The starting design was a helical minibinder of 89 residues, modelled against an anti-anti-sigma factor from Asanoa ferruginea.

Target: MAYAAGGNGRISISGDLGASSHLSIAVHRGPSTARVVAIGEVDTNSAEQLGAAVSGVLGGPPTALTIDVAGVTFLDTAGIFVLVRAHIFATDQGSTATVVNCQPPVRRVLEIAGIFLLLTDQ

Starting design: SEEEEEMIEALKKALQGFLIAYFKKGKNLSKKAQKLFVEIMVLLFDRKYGADKDDIKEALEEFLKENGLEEDDDESVKKLRKAMDKFLN

Computed backbone of the complex, before any changes:
Amino acid sequence: MAYAAGGNGRISISGDLGASSHLSIAVHRGPSTARVVAIGEVDTNSAEQLGAAVSGVLGGPPTALTIDVAGVTFLDTAGIFVLVRAHIFATDQGSTATVVNCQPPVRRVLEIAGIFLLLTDQ
Amino acid sequence: SEEEEEMIEALKKALQGFLIAYFKKGKNLSKKAQKLFVEIMVLLFDRKYGADKDDIKEALEEFLKENGLEEDDDESVKKLRKAMDKFLN
Repeated sequence: MAYAAGGNGRISISGDLGASSHLSIAVHRGPSTARVVAIGEVDTNSAEQLGAAVSGVLGGPPTALTIDVAGVTFLDTAGIFVLVRAHIFATDQGSTATVVNCQPPVRRVLEIAGIFLLLTDQ
Repeated sequence: SEEEEEMIEALKKALQGFLIAYFKKGKNLSKKAQKLFVEIMVLLFDRKYGADKDDIKEALEEFLKENGLEEDDDESVKKLRKAMDKFLN
């Protein structure tokens, strides 16, 4: 079946040009656990995406949330504070939110900001 | 100096304690205050490499001002001010 431009089944997307989010997120949920996997850069433009995924997990029953940052290559102040808010909010709600798999650049940023041990439950 | 390093560690802990208390109250830092917090921590880390103490003082004072904390009687804010005074004076 041949379609003219703009025909059936075509989606018009302004983001077709590879204007990409620098962050991909996968959410895996179990009965009392969840894992949020972040890949890419967490910055002013993407931190809300991560925050929304975490809020979606923590808005339900008490959950042991793991935030897996093995694929995170960059973390700015917006990213730092999304993680801090997630940890504190989870704890206040009877859940947990633990950051795991920090690569050396991300670990260094969190250590310099004084929150690495807080976020990693150490 | 080892005494200064101890005061820096106390100030870092007071900043962390303030954040925990502040967010537990359901409050949020403005984006400017978030940047100031990280700047303060970087300057404190760099203190032994010559970071100017006056720059740390200015960032700390602006952090308190940005969050409306200059007259706040909260215990975590009082602890933070005390640690600031020890380090800066």

Its first two helices lay across a largely hydrophobic surface. Binder L19, F23, L29, Q34 and F37 surrounded target F81, while V38, M41, V42 and F45 ran from target T77 to I112 and A113. All structures and outcomes described here were computed, and none was measured. Each variant was compared with the template, the best design up to that point, and its swaps were kept only if it became the new template.

The first variant combined F23M, K24F, Q34L and F37Y. Binder F23 had rested on target F81, V84, R85 and I88, K24 had grazed I88 and D92, and Q34 and F37 had flanked F81. The variant ranked lower, and no reliable binding pose emerged. Disturbing several neighbours of F81 at once may have been too much, but no single swap could be blamed.

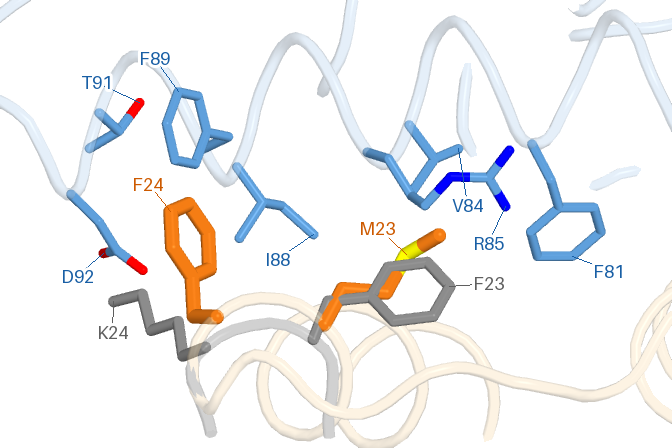
F23M and K24F overlaid on the template's pose near target F81, V84, R85 and I88, with old side chains gray, new ones orange and target residues blue. Here and below, any dashes link polar atoms that lie close in one sampled model; the discussion ignores those that don't recur across predictions.

Next came I20L, K35R, F37W and F45Y. Binder I20 had lightly touched target I88 and L118, K35 had brushed T77, F37 had met F81, and F45 had covered I112. The ranking was essentially unchanged. L20 settled against target L118, and W37 kept F81 while hydrogen-bonding to the A113 backbone. R35 stayed marginal, and Y45 gave up I112 for a faint contact with R108, so gains and losses may have cancelled.

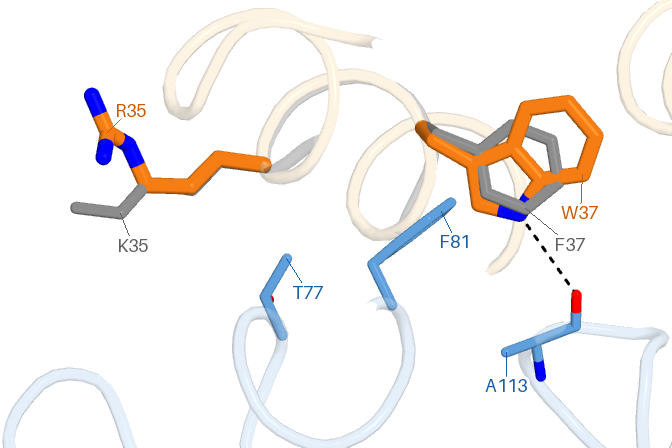
F37W and K35R beside target T77, F81 and A113.

M41Q replaced a methionine on the binder's second helix that lay against target A113. This variant outperformed the template in silico and took its place. Q41 still contacted A113, so the contacts alone did not explain the gain. An amide could plausibly suit the exposed backbone where this target helix ends.

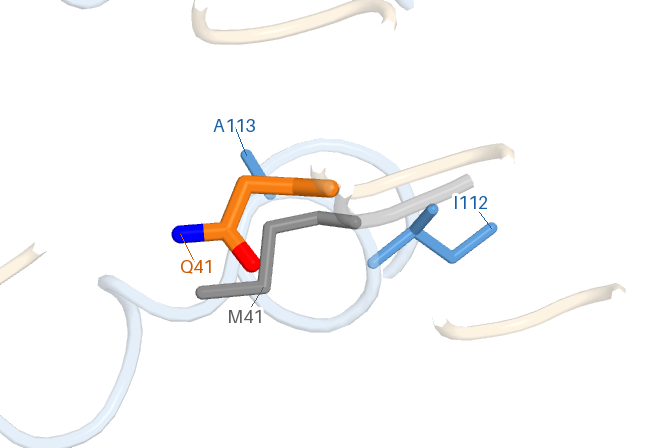
M41Q with target I112 and A113.

F23M and K35D were then paired. Binder F23 had spanned target F81, V84, R85 and I88, whereas K35 had only skimmed M1 and T77. The pair was predicted to bind far more tightly and was carried forward. M23 retained V84, R85 and I88, and D35 remained just within reach of T77. Flexible methionine may have fitted this helix face better than a rigid ring, although the charge reversal could also have contributed, and F23M had not rescued the first variant.

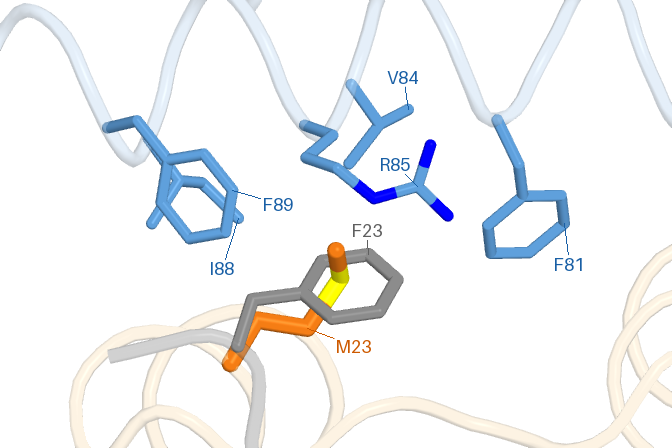
F23M against target F81, V84, R85 and I88.

Another variant carried M23K, Q34F, F37N and V38S. In the template, binder M23 sat on target V84, R85 and I88, Q34 and F37 on F81, and V38 on T77. It was greatly inferior by the score, and its placement on the target was uncertain. Three hydrophobic side chains had become polar or charged, which probably left this nonpolar surface poorly covered.

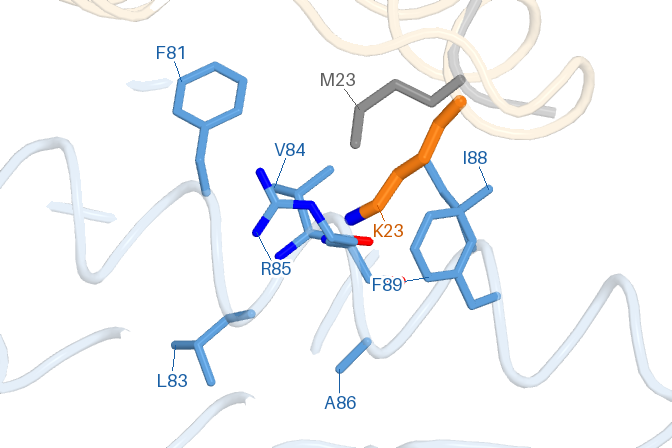
M23K overlaid on the template's pose, with target F81, V84, R85 and I88.

Q16Y, M23K, K24Y and Q34L were made together. Binder Q16 had hydrogen-bonded to the backbone of target G114, M23 had covered V84, R85 and I88, K24 had bordered I88 and D92, and Q34 had adjoined F81. The variant ranked far lower, with no dependable pose. Lysine near target R85 might have been repelled, but the other swaps were also possible causes.

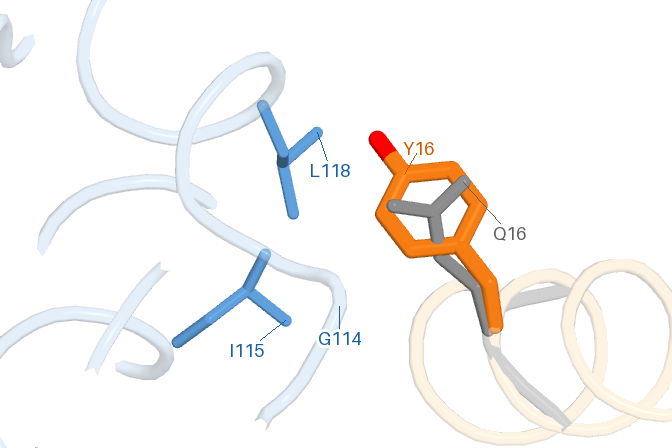
Q16Y overlaid on the template's pose, near target G114, I115 and L118.

D35H and Q41L changed the second helix. Binder D35 had made glancing contact with target T77, and Q41, in the current template, both touched A113 and hydrogen-bonded to its backbone. Predicted binding was much weaker, and the complex could not be modelled with confidence. Leucine cannot form that side-chain bond and histidine removed a negative charge, so either could have mattered.

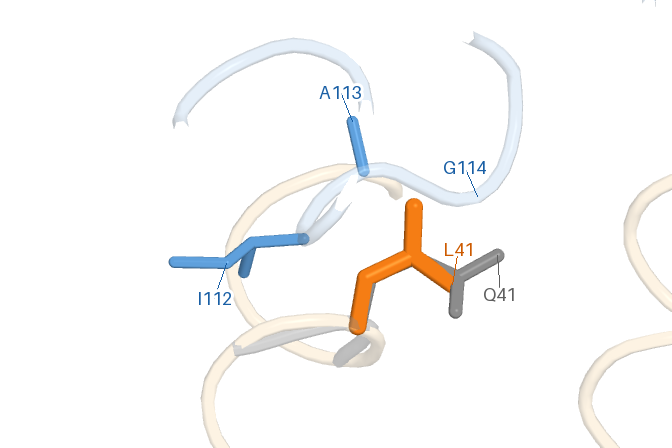
Q41L overlaid on the template's pose, beside target I112, A113 and G114.

Q16Y was also examined alone, replacing the binder glutamine that bonded to the backbone of target G114. It underperformed severely in silico and yielded no trustworthy pose. This swap was therefore enough to account for the earlier result that included it. The likely difficulty was fitting a bulky ring so close to the target's main chain.

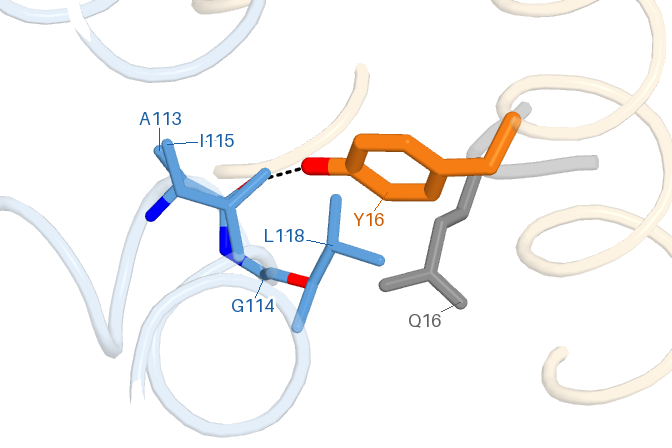
Q16Y with target A113, G114, I115 and L118.

L29V and Q34W altered two binder contacts with target F81, one from the loop and one from the second helix. The variant ranked far below the template, and its binding mode was unresolved. Shortening one side chain while enlarging the other may have spoiled the enclosure around F81.

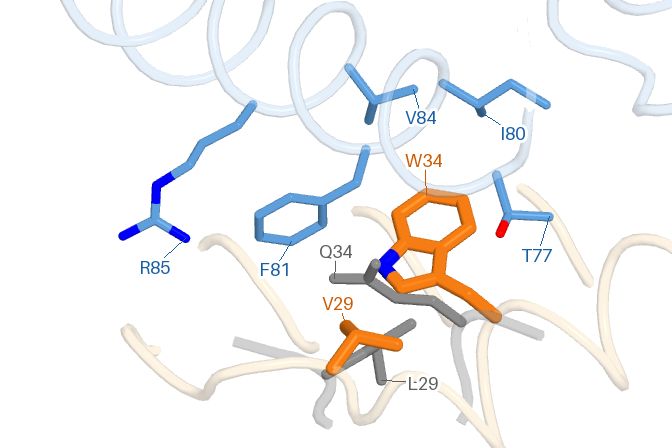
Q34W and L29V around target T77, I80, F81, V84 and R85.

D35E and V38A followed, where binder D35 had brushed target T77 and V38 had rested firmly against it. This pair was far inferior by the score, and no convincing pose was found. Because glutamate preserved the charge, lost hydrophobic bulk at position 38 seemed the likelier cause, though the swaps were not separated.

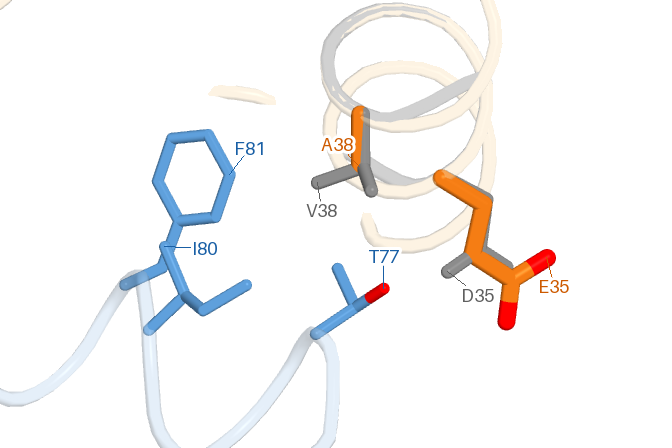
V38A and D35E overlaid on the template's pose, near target T77, I80 and F81.

M23G removed the binder side chain that covered target V84, R85 and I88. The variant was predicted to bind much more weakly. G23 kept only a trace of contact with I88. Glycine probably left this patch uncovered, and its flexibility may also have destabilised the binder's first helix.

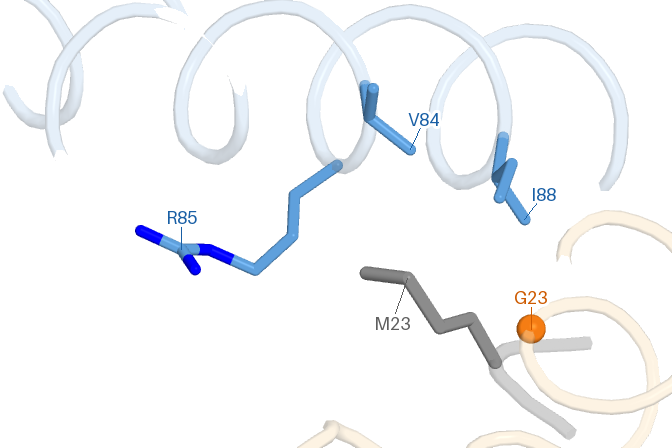
M23G opposite target V84, R85 and I88.

K12R changed a lysine on the binder's first helix that had no persistent contact with the target. It ranked higher and became the template. R12 hydrogen-bonded to the backbone of target E111 and I112. With the charge unchanged, the gain probably came from arginine's reach and multiple donors, which suit the free carbonyls at the end of a helix.

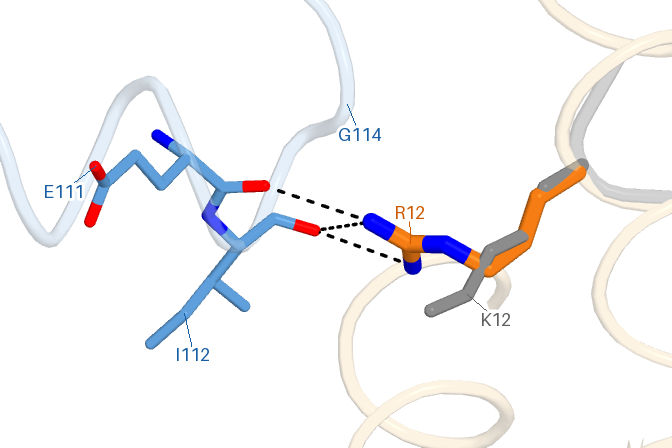
K12R near target E111, I112 and G114.

K24S, F45V, D46E and E61K were introduced as a group. Binder K24 had grazed target I88 and D92, F45 had leaned on R108 and I112, and D46 and E61 had made no lasting contact. The variant was superior by the score, and all four swaps were retained. V45 touched only I112, S24 stayed peripheral, and E46 and K61 remained off the interface. These contacts offered no clear reason for the gain.

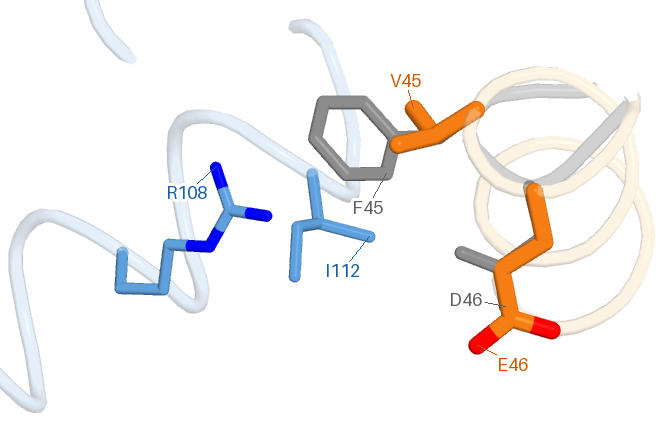
F45V and D46E, with target R108 and I112.

F37Y and V38F enlarged adjacent binder residues that had contacted target F81 and T77, respectively. The variant performed on a par with the template in silico and was not adopted. Y37 kept F81 and added contact with A113, including a backbone hydrogen bond, while F38 reached I80, V109, I112 and A113. Binder Q16 now lay against target G114, and Q41 replaced V45 against I112. A more extensive interface thus brought no clear advantage.

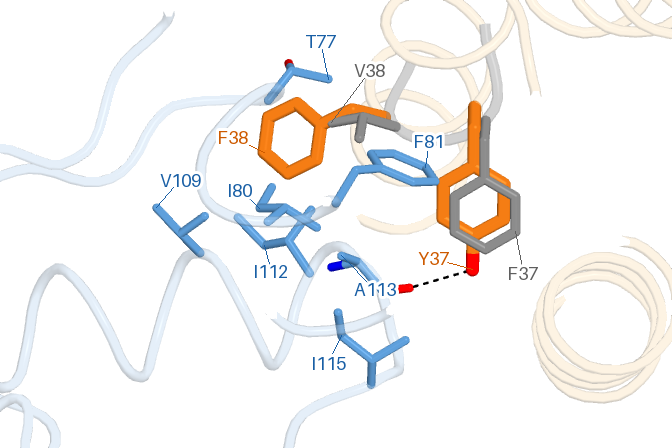
V38F and F37Y among target I80, F81, V109, I112 and A113.

Q34Y and F37S again replaced two binder residues bordering target F81. The variant ranked much lower and could not be docked reliably. Serine removed an aromatic partner of F81, and tyrosine at position 34 may have crowded the site instead of compensating.

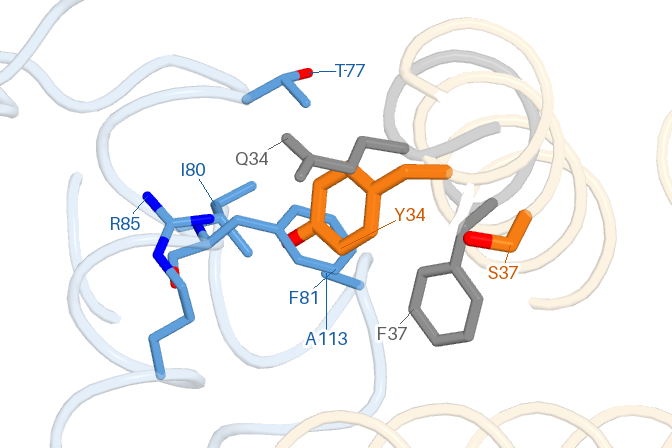
Q34Y and F37S overlaid on the template's pose, around target T77, I80 and F81.

Q16V was combined with V38F. Binder Q16 had supplied the hydrogen bond to target G114, and V38 had sat on T77. The combination was predicted to bind more tightly and became the template. V16 nestled against target G114 and I115, and F38 again reached I80, V109, I112 and A113. Binder I20 gained target I88, and Q41 took over I112 from V45. The G114 bond was evidently dispensable here, which supported crowding as the explanation for Q16Y. Closer hydrophobic packing probably helped, but neither swap was tested alone.

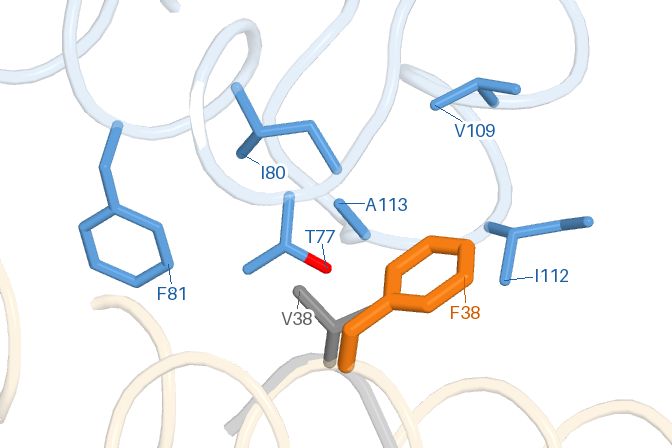
V38F with target T77, I80, F81, V109, I112 and A113.

K31F replaced a binder lysine that lightly touched target T44 and T77. The score did not meaningfully distinguish it from the template. F31 found no stable partner, suggesting that this edge position contributed little with either side chain.

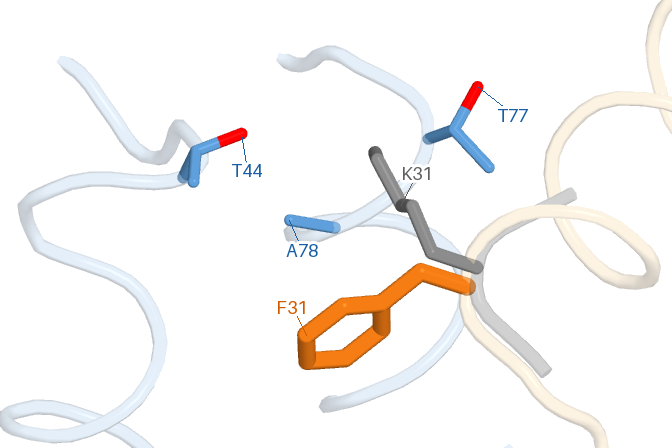
K31F near target T44, T77 and A78.

V42L and V77T changed binder V42, which lay against target I112, and binder V77, on the fourth helix and away from the interface. The variant ranked about level with the template. L42 kept I112 and the new threonine made no steady contact, while binder F37 gained target A113 and Q41 lost I112. Either aliphatic residue appeared adequate at position 42.

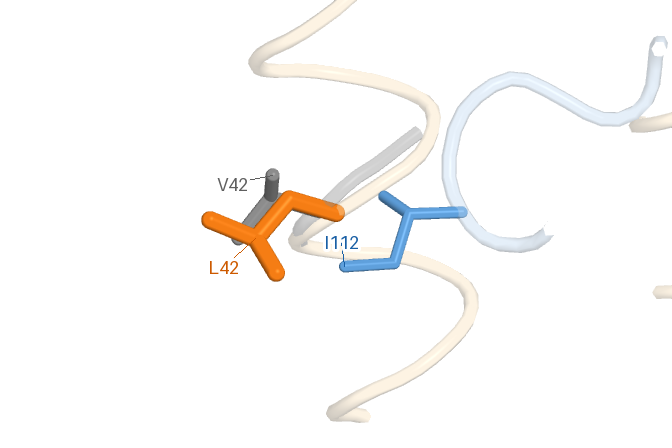
V42L against target I112.

The best design was therefore the one obtained with Q16V and V38F, which also carried K12R, F23M, K24S, K35D, M41Q, F45V, D46E and E61K. It ranked far higher than the starting design, and its interface was predicted with confidence.

Final design: SEEEEEMIEALRKALVGFLIAYMSKGKNLSKKAQDLFFEIQVLLVERKYGADKDDIKEALKEFLKENGLEEDDDESVKKLRKAMDKFLN

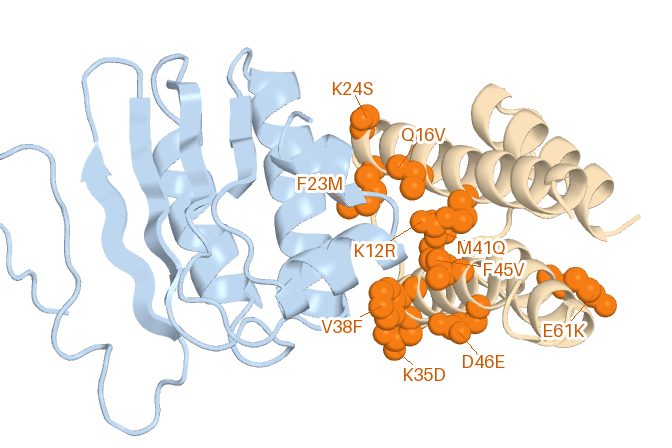
The final complex, with the target in pale blue, the binder in pale orange and side chains that differ from the start as orange spheres.

Overall, the predictions favored hydrophobic coverage of two adjoining target patches. On the first, binder L19, M23, L29, Q34 and F37 enclosed target F81, with M23 extending over V84, R85 and I88, and I20 meeting I88 and L118. On the second, binder F38 reached target I80, V109, I112 and A113, supported by an aliphatic residue at 42 and a compact valine at 16 against G114 and I115. The exposed backbone of target E111 to A113 suited hydrogen-bond donors, namely binder R12 and Q41.

The clearest things to avoid were tyrosine at binder position 16 and glycine at 23, each strongly disfavored on its own. Evidence from combined swaps also argued against lysine at 23, small or nonaromatic polar residues at 37, shrinking position 38, and leucine at 41. Every variant that replaced Q34 with a hydrophobic or aromatic residue ranked lower, as did those that replaced D35, so the predictions favored keeping both, although neither position was tested alone.